Supplementary Note: Stepwise replacement in a nanobody modelled against the toxin RelE

The target was RelE from Lactobacillaceae, the toxin of an addiction module; toxins of this family are known for cutting messenger RNA on the ribosome. The chain used may be one domain of the protein.

Target sequence, RelE: MYAVKYEPQFKKDYKKFKKDHPELIKDFKNTVNQLVNKGKVGDGYDLHPLDKRGGNCSGHFDYHLSDGKVDVVVIYKPHKTNPIIRLVRIGNHGDLFEGKETY

The binder was a nanobody of 118 residues. Both chains are numbered sequentially from their first residue, not by an antibody scheme.

Starting nanobody sequence: QVQLVEYGGGSVQAGGYLRLSCVASGSVSSIYLMGWYRQAPGKERELVASIKSDGRTFYADSVKGRFTISRDNAKNTVYLQMNSLKPEDTAVYYCAALSIVSLSNAYWGQGTQVTVSS

Structure prediction before any mutation:
């Protein structure tokens, strides 16, 4: 059993995601259930680590909703030692660049 | 810290081609996603194409089949090959990068002008 935590930027992303893709909310909630129960999402979500250099050095993963038919990506980070998963981002590839501006 | 510099902008006739480069420097090993945006005068900035560190790509519908994004990891460079250019492609093109270290904050280049005349 994993605890799922939401980063502040994820909460902002999620508001836009719900507005843009209400049809995918159930699919997303199913992936959260898989994260809680198994610590990862199943094969149909195109799960990949974000940094292939030296394996998964950063500890982040991305996966895709809708069997890739709709451009929606979820980024998460498992805790190194505790059964905790942080959801970091959700949105299409354009949304990922539209977070907080660089100072 | 990541710095991005765009190259390859210029003027070309409709139906022509250009290749843009974006050279990344600084903490480049942490880059997860790089992309190209464009902004025409009086319009909002729009995503053109993006490429993940693992090579997966995404394109806006307006450029599919005409533009190709690619990367050269040895040079820390991302390219945008723009073929069959139209006057509607006229814009300032910006490179952007998203780092694993700060997935909420993108880095942006200064932009390069592309002008397509009919």
């Amino acid at each position: 059993m994993y605890a799922v935590k939401y980063e502040p930027q994820f909460k902002k992303d999620y508001k836009k995601f719900k507005k843009d893709h209400p049809e995918l909310i159930k699919d997303f909630k199913n992936t959260v259930n898989q994260l809680v129960n198994k610590g990862k999402v199943g094969d149909g979500y195109d799960l990949h680590p974000l940094d292939k250099r030296g394996g998964n050095c950063s500890g982040h993963f991305d996966y895709h909703l809708s069997d890739g038919k709709v451009d929606v990506v979820v980024i998460y980070k498992p805790h190194k030692t505790n059964p905790i998963i942080r959801l970091v981002r959700i949105g299409n590839h354009g949304d990922l660049f539209e977070g907080k501006e660089t100072y | 810290q990541v710095q991005l510099v765009e190259y390859g902008g210029g003027s070309v006739q409709a139906g022509g081609y250009l290749r843009l480069s974006c050279v990344a420097s600084g903490s480049v090993s942490s880059i997860y996603l790089m992309g190209w945006y464009r902004q025409a005068p009086g319009k909002e900035r729009e995503l053109v194409a993006s490429i993940k560190s693992d090579g997966r790509t995404f394109y806006a519908d307006s450029v599919k089949g005409r533009f190709t994004i690619s990367r050269d990891n040895a040079k820390n460079t991302v390219y945008l090959q723009m073929n069959s250019l139209k006057p509607e492609d006229t814009a300032v093109y910006y490179c952007a990068a998203l780092s694993i270290v700060s997935l909420s904050n993108a880095y942006w280049g200064q932009g390069t002008q592309v002008t397509v005349s009919s």

The modelled site on RelE combined several surfaces. A helical stretch supplied His93, Gly94, Leu96 and Phe97, with Gln9 from another part of the chain; strands supplied His60, Asp62, His64, Ile75, Val88 and Arg89; loops supplied residues 48 to 53, Ser58 and residues 98 to 102. The site was therefore part greasy, part charged, and rich in histidine. In the starting model, the binder's CDR3 residue Leu103 lay among Leu50, His60, Ile75 and Val88 of the target, its CDR2 residues Lys52 and Arg56 formed salt bridges with Asp62, and its Leu33, Tyr37, Leu47, Ala96 and Ala106 met Phe97.

No structure or binding effect described here was measured: a structure prediction model built each complex, and its scoring of the interface was the basis for every ranking. Each step was compared with the template, meaning the best-ranked design up to that point.

1. Step 1 paired G35L in CDR1 with S50A in CDR2, and the pair ranked lower than the template. Gly35 and Ser50 had both sat at the edge of the target's Phe97, Ser50 also near His93, with only slight contact. The model gave no settled placement for the new side chains. Bulk added at position 35 may have been hard to accommodate, but the two replacements were not separated. The template was unchanged.

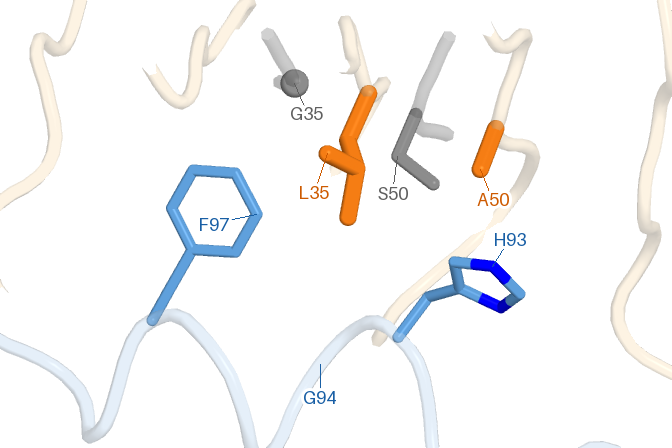
Close-up of G35L and S50A, with the old side chains in gray, the new ones in orange and the target's His93, Gly94 and Phe97 in blue. Dashes in these pictures mark polar contacts in a single prediction; a bond that most other predictions lack is treated as absent in the text.

2. Step 2 made the single CDR3 replacement S102M, which left the predicted affinity about level with the template's. Neither Ser102 nor Met102 held a steady contact with RelE. Some contacts elsewhere disappeared: Leu47 with His93, Arg56 against His48, and the hydrogen bond from Ser53 to the backbone of Leu50. The contacts do not show what offset these losses. The template was kept.

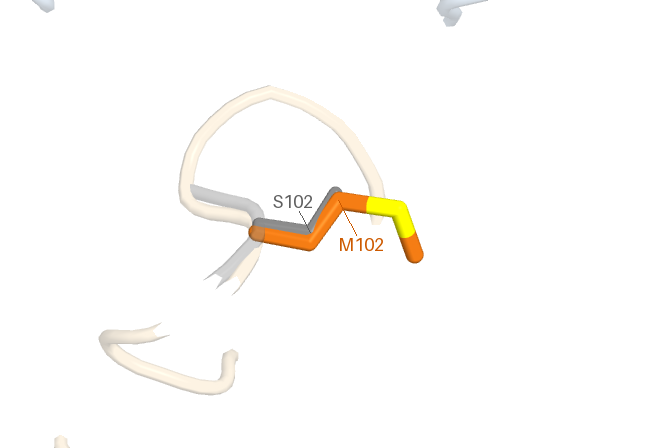
Close-up of S102M, where no target residue is close enough to be drawn.

3. Step 3 combined two CDR3 replacements, L98F and L103F, and the modelled interaction became weaker. Leu98 had rested on the target's Leu96. Leu103 had filled a space among Leu50, His60, Ile75 and Val88, while its backbone hydrogen-bonded to Arg89. With phenylalanine at both positions the model reached no reliable pose. The larger rings may have been too big for spaces that held leucine, though the pair cannot show which one mattered. The template stood.

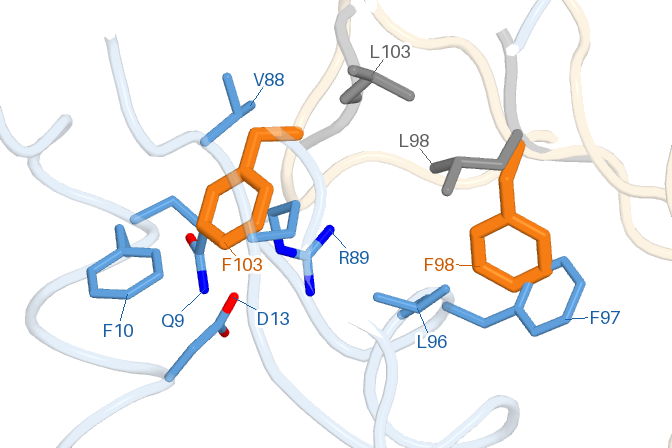
Close-up of L98F and L103F, the variant laid onto the earlier design's pose, with target residues Gln9, Phe10, Asp13, Val88, Arg89, Leu96 and Phe97.

4. Step 4 joined K52H in CDR2 to N105F in CDR3, and the pair ranked higher than the template. Lys52 had paired with Asp62, hydrogen-bonded to His64 and lain against His93; His52 gave up the first two and kept to His93, now with a hydrogen bond as well. At position 105, contact moved from the target's Lys100 to Thr102. Arg56 also lost its salt bridge with Asp46, and Ser53 its hydrogen bond to the backbone of Leu50. A plausible reason is that an aromatic, polar histidine suited His93, but Phe105 may have contributed as much or more. Both replacements were carried forward.

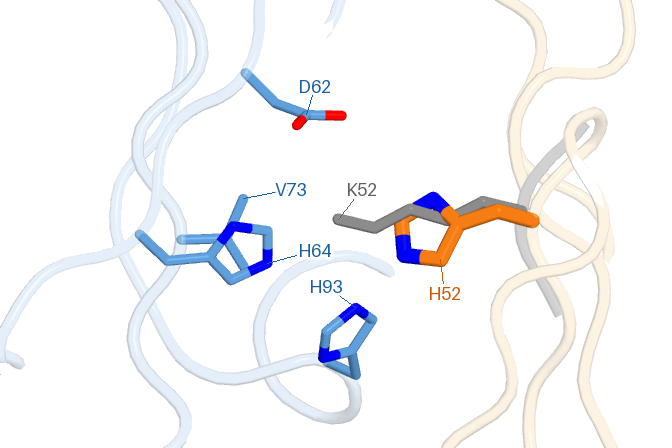
Close-up of K52H, with target residues Asp62, His64, Val73 and His93.

5. Step 5 tested F58Q in CDR2, and the predicted affinity was higher. Phe58 had lain against the target's His93. Gln58 stayed against the same residue and added a hydrogen bond to it. The likely gain was polarity: glutamine's amide can hydrogen-bond with a histidine, which a phenyl ring cannot do in the same way. F58Q joined the template.

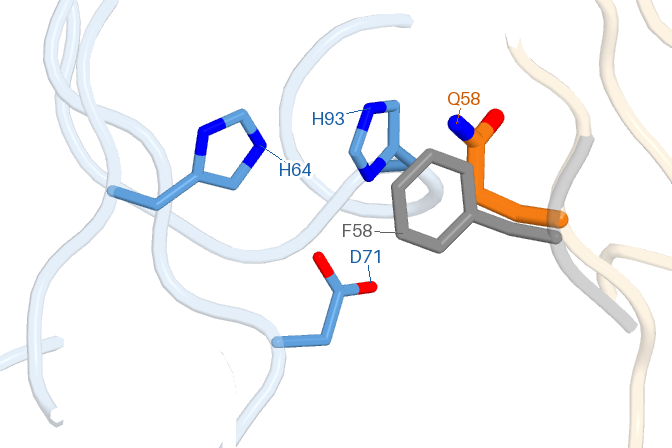
Close-up of F58Q, with target residues His64, Asp71 and His93.

6. Step 6 replaced a CDR1 aromatic, Y32V, and the modelled interaction grew stronger again. Tyr32 had touched Leu50 and Ile75 and hydrogen-bonded to Asp62. Val32 lost the hydrogen bond and the contact with Ile75, but stayed on Leu50 and reached Asp51. Nearby, the backbones of Ser29 and Ile31 each formed a new hydrogen bond to the target's Arg53. The smaller side chain may have let CDR1 settle closer to that loop. Y32V was carried forward.

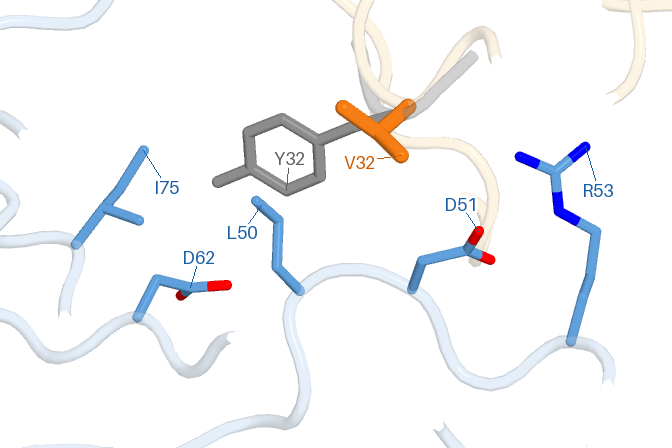
Close-up of Y32V, with target residues Leu50, Asp51, Arg53, Asp62 and Ile75.

7. Step 7 brought together L33V in CDR1 and L98R in CDR3, and the design ranked far lower than the template. Leu33 had been in firm contact with His93, Leu96 and Phe97, and Leu98 had lightly touched the last two. No dependable pose was found for the variant. A charged arginine facing the greasy Leu96 and Phe97 is a reasonable suspect, but the shortening of Leu33 was tested at the same time. Neither replacement was kept.

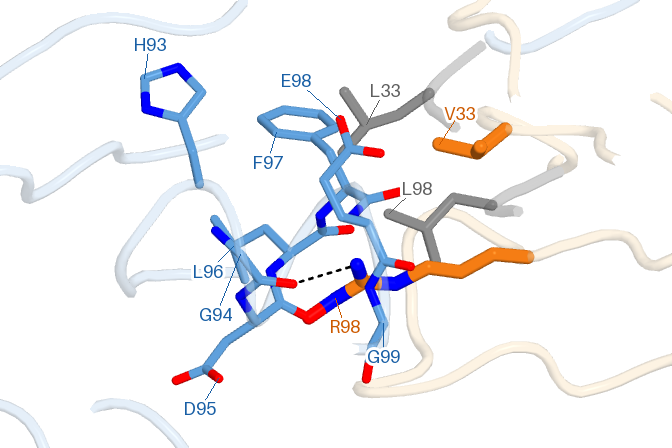
Close-up of L33V and L98R, with target residues His93, Gly94, Asp95, Leu96, Phe97, Glu98 and Gly99.

8. Step 8 made the small CDR3 replacement S104T, and the modelled interaction became much weaker. Ser104 had touched Gln9 and Glu101, shared a backbone-to-backbone hydrogen bond with Lys100, and used its side chain to hydrogen-bond to the backbone of Glu101. Thr104 turned to Arg89 instead, with a hydrogen bond and side-chain contact, and the earlier set was lost. The backbone hydrogen bond from Ser29 to Arg53 also went, although Ser53 gained one to Asp51. Threonine's extra methyl group probably did not fit where serine had. The template kept Ser104.

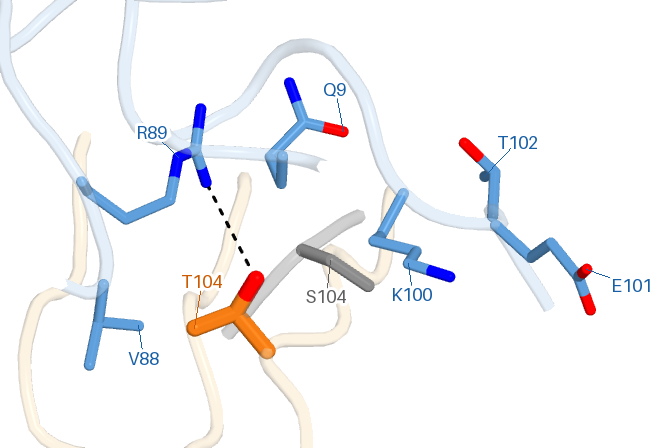
Close-up of S104T, with target residues Gln9, Val88, Arg89, Lys100, Glu101 and Thr102.

9. Step 9 returned to two CDR3 leucines with L98F and L103M, and predicted affinity was far lower. Before the change, Leu98 only grazed Leu96 and Phe97, whereas Leu103 lay against Leu50, His60 and Val88 and hydrogen-bonded through its backbone to Arg89. The variant had no trustworthy pose. Methionine is as greasy as leucine but longer and more flexible, so shape may have counted at position 103; the accompanying L98F leaves this open. The template was unchanged.

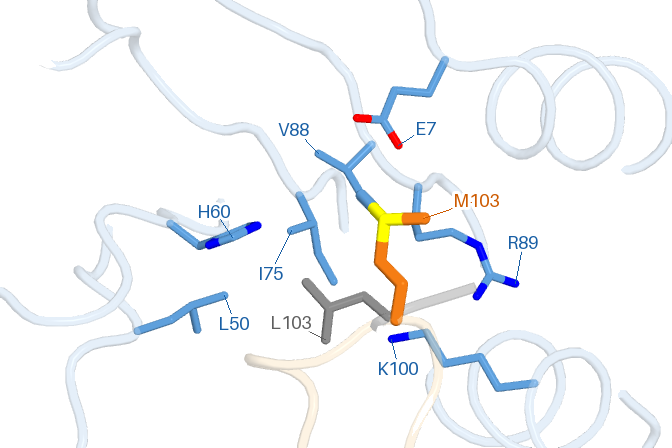
Close-up of L103M, with target residues Glu7, Leu50, His60, Ile75, Val88, Arg89 and Lys100.

10. Step 10 tried S102M again, now on the improved template, and this time the variant ranked far lower. Residue 102 still made no steady contact with RelE before or after. Around it, Ile100 moved off Leu50 and Ser58 and onto Ile75, and Val32 lost Asp51, while Arg56 gained a hydrogen bond to His48 and Phe105 reached Glu101. These mixed shifts do not account for so large a drop. Ser102 remained.

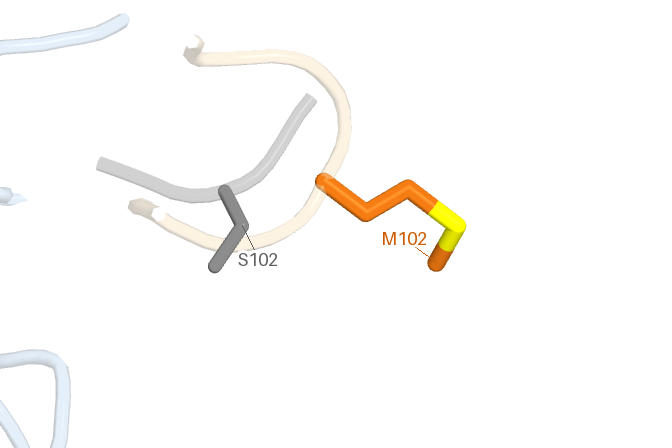
Close-up of S102M, the old binder laid onto the new pose, where no target residue is close enough to be drawn.

11. Step 11 enlarged a CDR3 aromatic with F105W, and the modelled interaction weakened. Phe105 had rested on the target's Thr102; Trp105 made only glancing contact with Gly99 and Glu101. Ser104 also lost its hydrogen bond to the backbone of Glu101. The bulkier ring system was probably too large to sit as phenylalanine had. Phe105 stayed in the template.

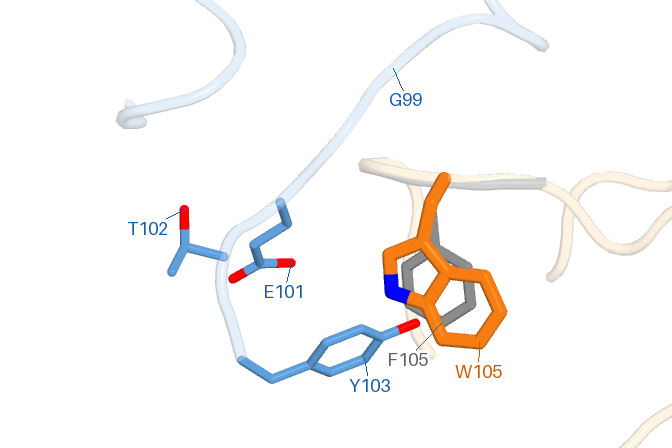
Close-up of F105W, with target residues Gly99, Glu101, Thr102 and Tyr103.

12. Step 12 exchanged one branched greasy residue for another, I100L in CDR3, and the ranking was essentially unchanged. Ile100 had touched Leu50, Ser58 and His60; Leu100 kept Ser58 and met Asp51 in place of the other two. Ser53 gained a hydrogen bond to Asp51. The two side chains are equal in size and similarly apolar, which fits the level result. The template retained Ile100.

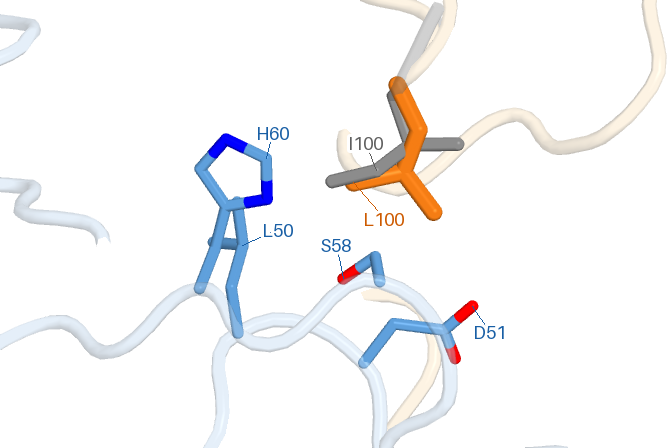
Close-up of I100L, with target residues Leu50, Asp51, Ser58 and His60.

13. Step 13 changed Leu103 alone, as L103T, and predicted affinity fell by a large margin. Leu103 had covered Leu50, His60 and Val88, with its backbone hydrogen-bonded to Arg89; Thr103 held no steady contact with the target. The salt bridge between the binder's Arg45 and the target's Glu98 was lost too, and new contacts from Ile100 to Ile75 and Ser104 to Arg89 did not compensate. A shorter, more polar side chain was likely a poor substitute in this greasy setting. Leu103 was retained.

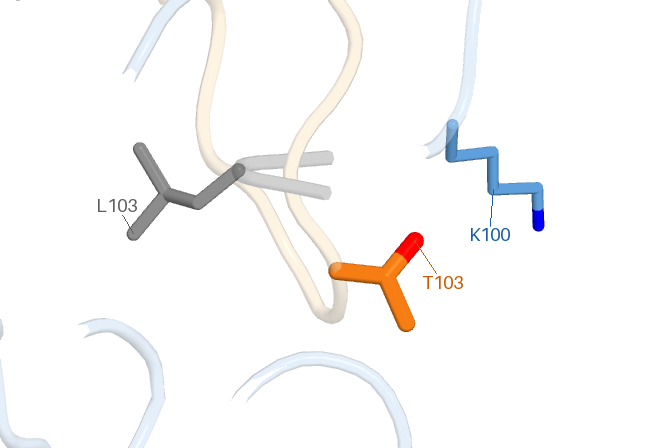
Close-up of L103T, the old binder laid onto the new pose, with target residue Lys100.

14. Step 14 removed a charge from CDR2 with R56S, and the variant ranked far below the template. Arg56 had lain against His48 and formed a salt bridge with Asp62. The model found no convincing pose with Ser56, which is short and uncharged and so cannot replace that salt bridge. Losing the charge pairing is the likely reason for the fall. Arg56 stayed.

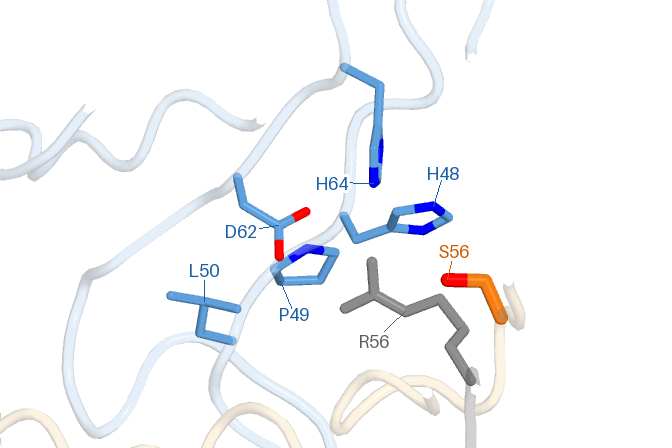
Close-up of R56S, with target residues His48, Pro49, Leu50, Asp62 and His64.

15. Step 15 put two more polar residues into CDR1, V28Q and M34T, and the modelled interaction became stronger. Val28 had only brushed Arg53, and Gln28 held no steady contact. Position 34 stayed at the margin of Phe97 with either residue. The one clear gain was elsewhere, a hydrogen bond from Arg56 to His48. The direct contacts explain little of the improvement, and the pair was not separated. Both replacements entered the template.

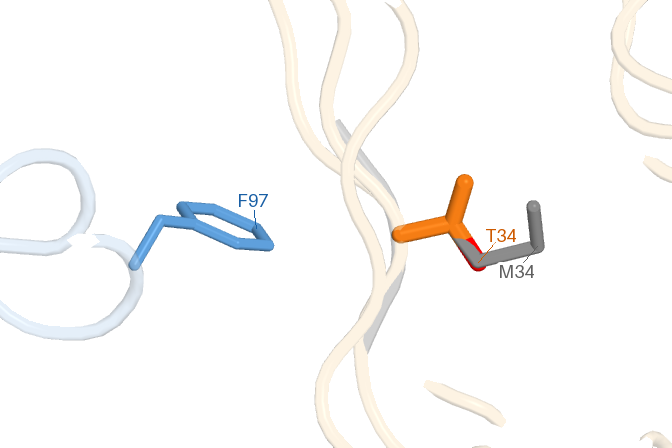
Close-up of M34T, with target residue Phe97.

16. Step 16 trimmed a CDR3 side chain with I100A, and the design ranked lower. Ile100 had covered Leu50, Ser58 and His60; Ala100 only skimmed Ser58 and His60. In addition, the binder's Arg71 now lay close to the target's Arg53, placing like charges together. The loss of greasy bulk probably cost the most. Ile100 was kept.

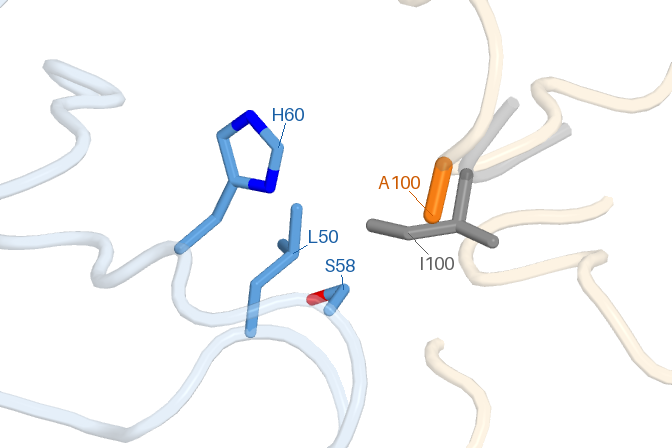
Close-up of I100A, with target residues Leu50, Ser58 and His60.

17. Step 17 replaced the CDR3 aromatic with a small polar residue, F105S, and the modelled interaction was weaker. Contact with Thr102 gave way to a faint touch on Gly99 and Lys100, and Arg56 lost its hydrogen bond to His48. Serine is probably too small to cover what the phenyl ring had covered. The template was unchanged.

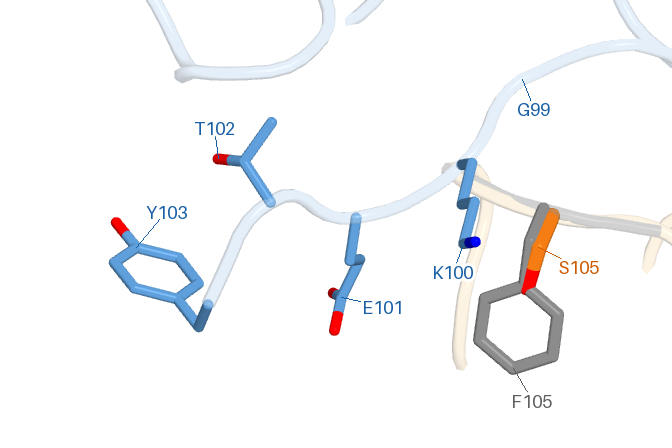
Close-up of F105S, with target residues Gly99, Lys100, Glu101, Thr102 and Tyr103.

18. Step 18 repeated F105S together with S102M, and the pair ranked about level with the template. Met102 again had no steady contact, and Ser105 made only light ones, spread over Arg89 and residues 99 to 102. Since F105S alone had ranked lower, Met102 seemed to offset it here, but the contacts do not reveal how. Neither replacement was carried forward.

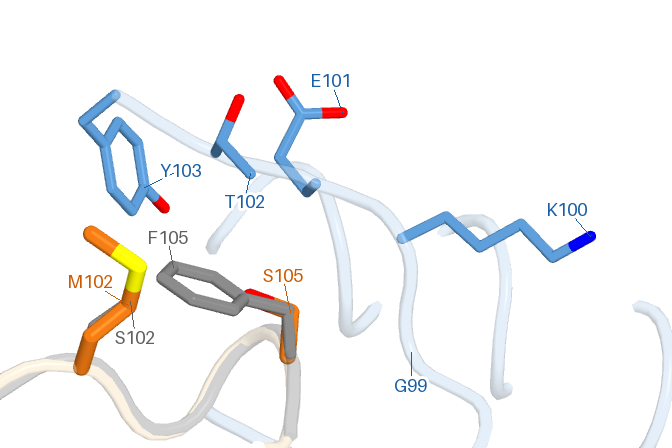
Close-up of S102M and F105S, with target residues Gly99, Lys100, Glu101, Thr102 and Tyr103.

19. Step 19 introduced a negative charge in CDR2 with S50D, and predicted affinity was far lower. Ser50 had rested on Phe97; Asp50 lay against His93 instead. Neighbouring contacts thinned as well: Leu33 left Leu96, Leu47 left Phe97, and Ser104 lost its hydrogen bond to the backbone of Glu101. A charge beside the greasy Phe97 was probably unfavourable. Ser50 remained.

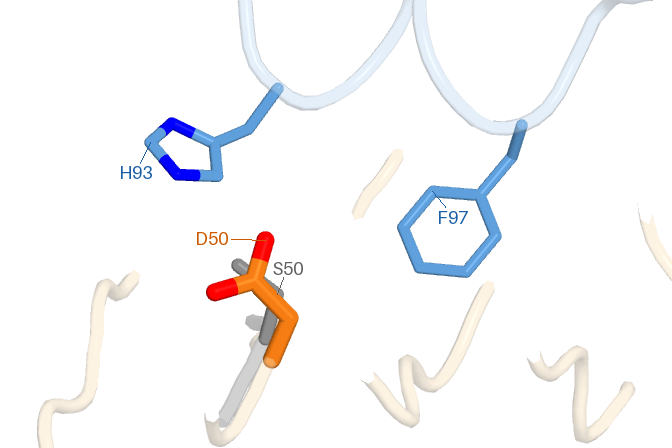
Close-up of S50D, with target residues His93 and Phe97.

The best-ranked design was therefore the template set at step 15. It carried V28Q, Y32V, M34T, K52H, F58Q and N105F, and ranked far higher than the starting nanobody, with a confidently modelled interface.

Best-ranked nanobody sequence: QVQLVEYGGGSVQAGGYLRLSCVASGSQSSIVLTGWYRQAPGKERELVASIHSDGRTQYADSVKGRFTISRDNAKNTVYLQMNSLKPEDTAVYYCAALSIVSLSFAYWGQGTQVTVSS

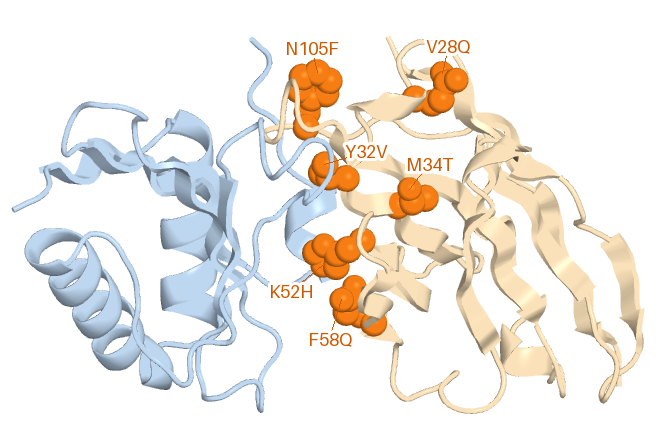
The whole final complex, with RelE in pale blue, the nanobody in pale orange and the side chains that differ from the start as orange spheres.

Taken together, the predictions favored a binder that treated the RelE site as distinct neighbourhoods. Around Leu50, His60 and Val88 they favored leucine at position 103: threonine alone was much worse, and phenylalanine and methionine also failed, though each was tested beside L98F. Position 100 wanted greasy bulk, with isoleucine and leucine about equal and alanine too small. Near Leu96 and Phe97, the design kept leucines at 33 and 98, which were changed only in combinations, and a small, uncharged serine at 50, where aspartate was strongly disfavored.

The polar parts of the site called for more specific partners. Arginine at 56, paired with Asp62, should be preserved. Glutamine at 58 suited His93; histidine at 52 appeared to do so too, although it arrived with N105F. Serine at 104 matched the stretch around Lys100 and Glu101, and even threonine was costly. Valine was preferred to tyrosine at 32, beside Leu50 and Asp51. Phenylalanine at 105 ranked above tryptophan and serine when each was tried alone.

Some lessons remain tentative. The benefit of V28Q and M34T belongs to the pair, and S102M ranged from neutral to strongly unfavorable depending on its background, so a position without direct contact should not be assumed free to change. The predictions advise against burying charge near Phe97, shortening the greasy CDR3 side chains, or giving up the arginine that pairs with Asp62.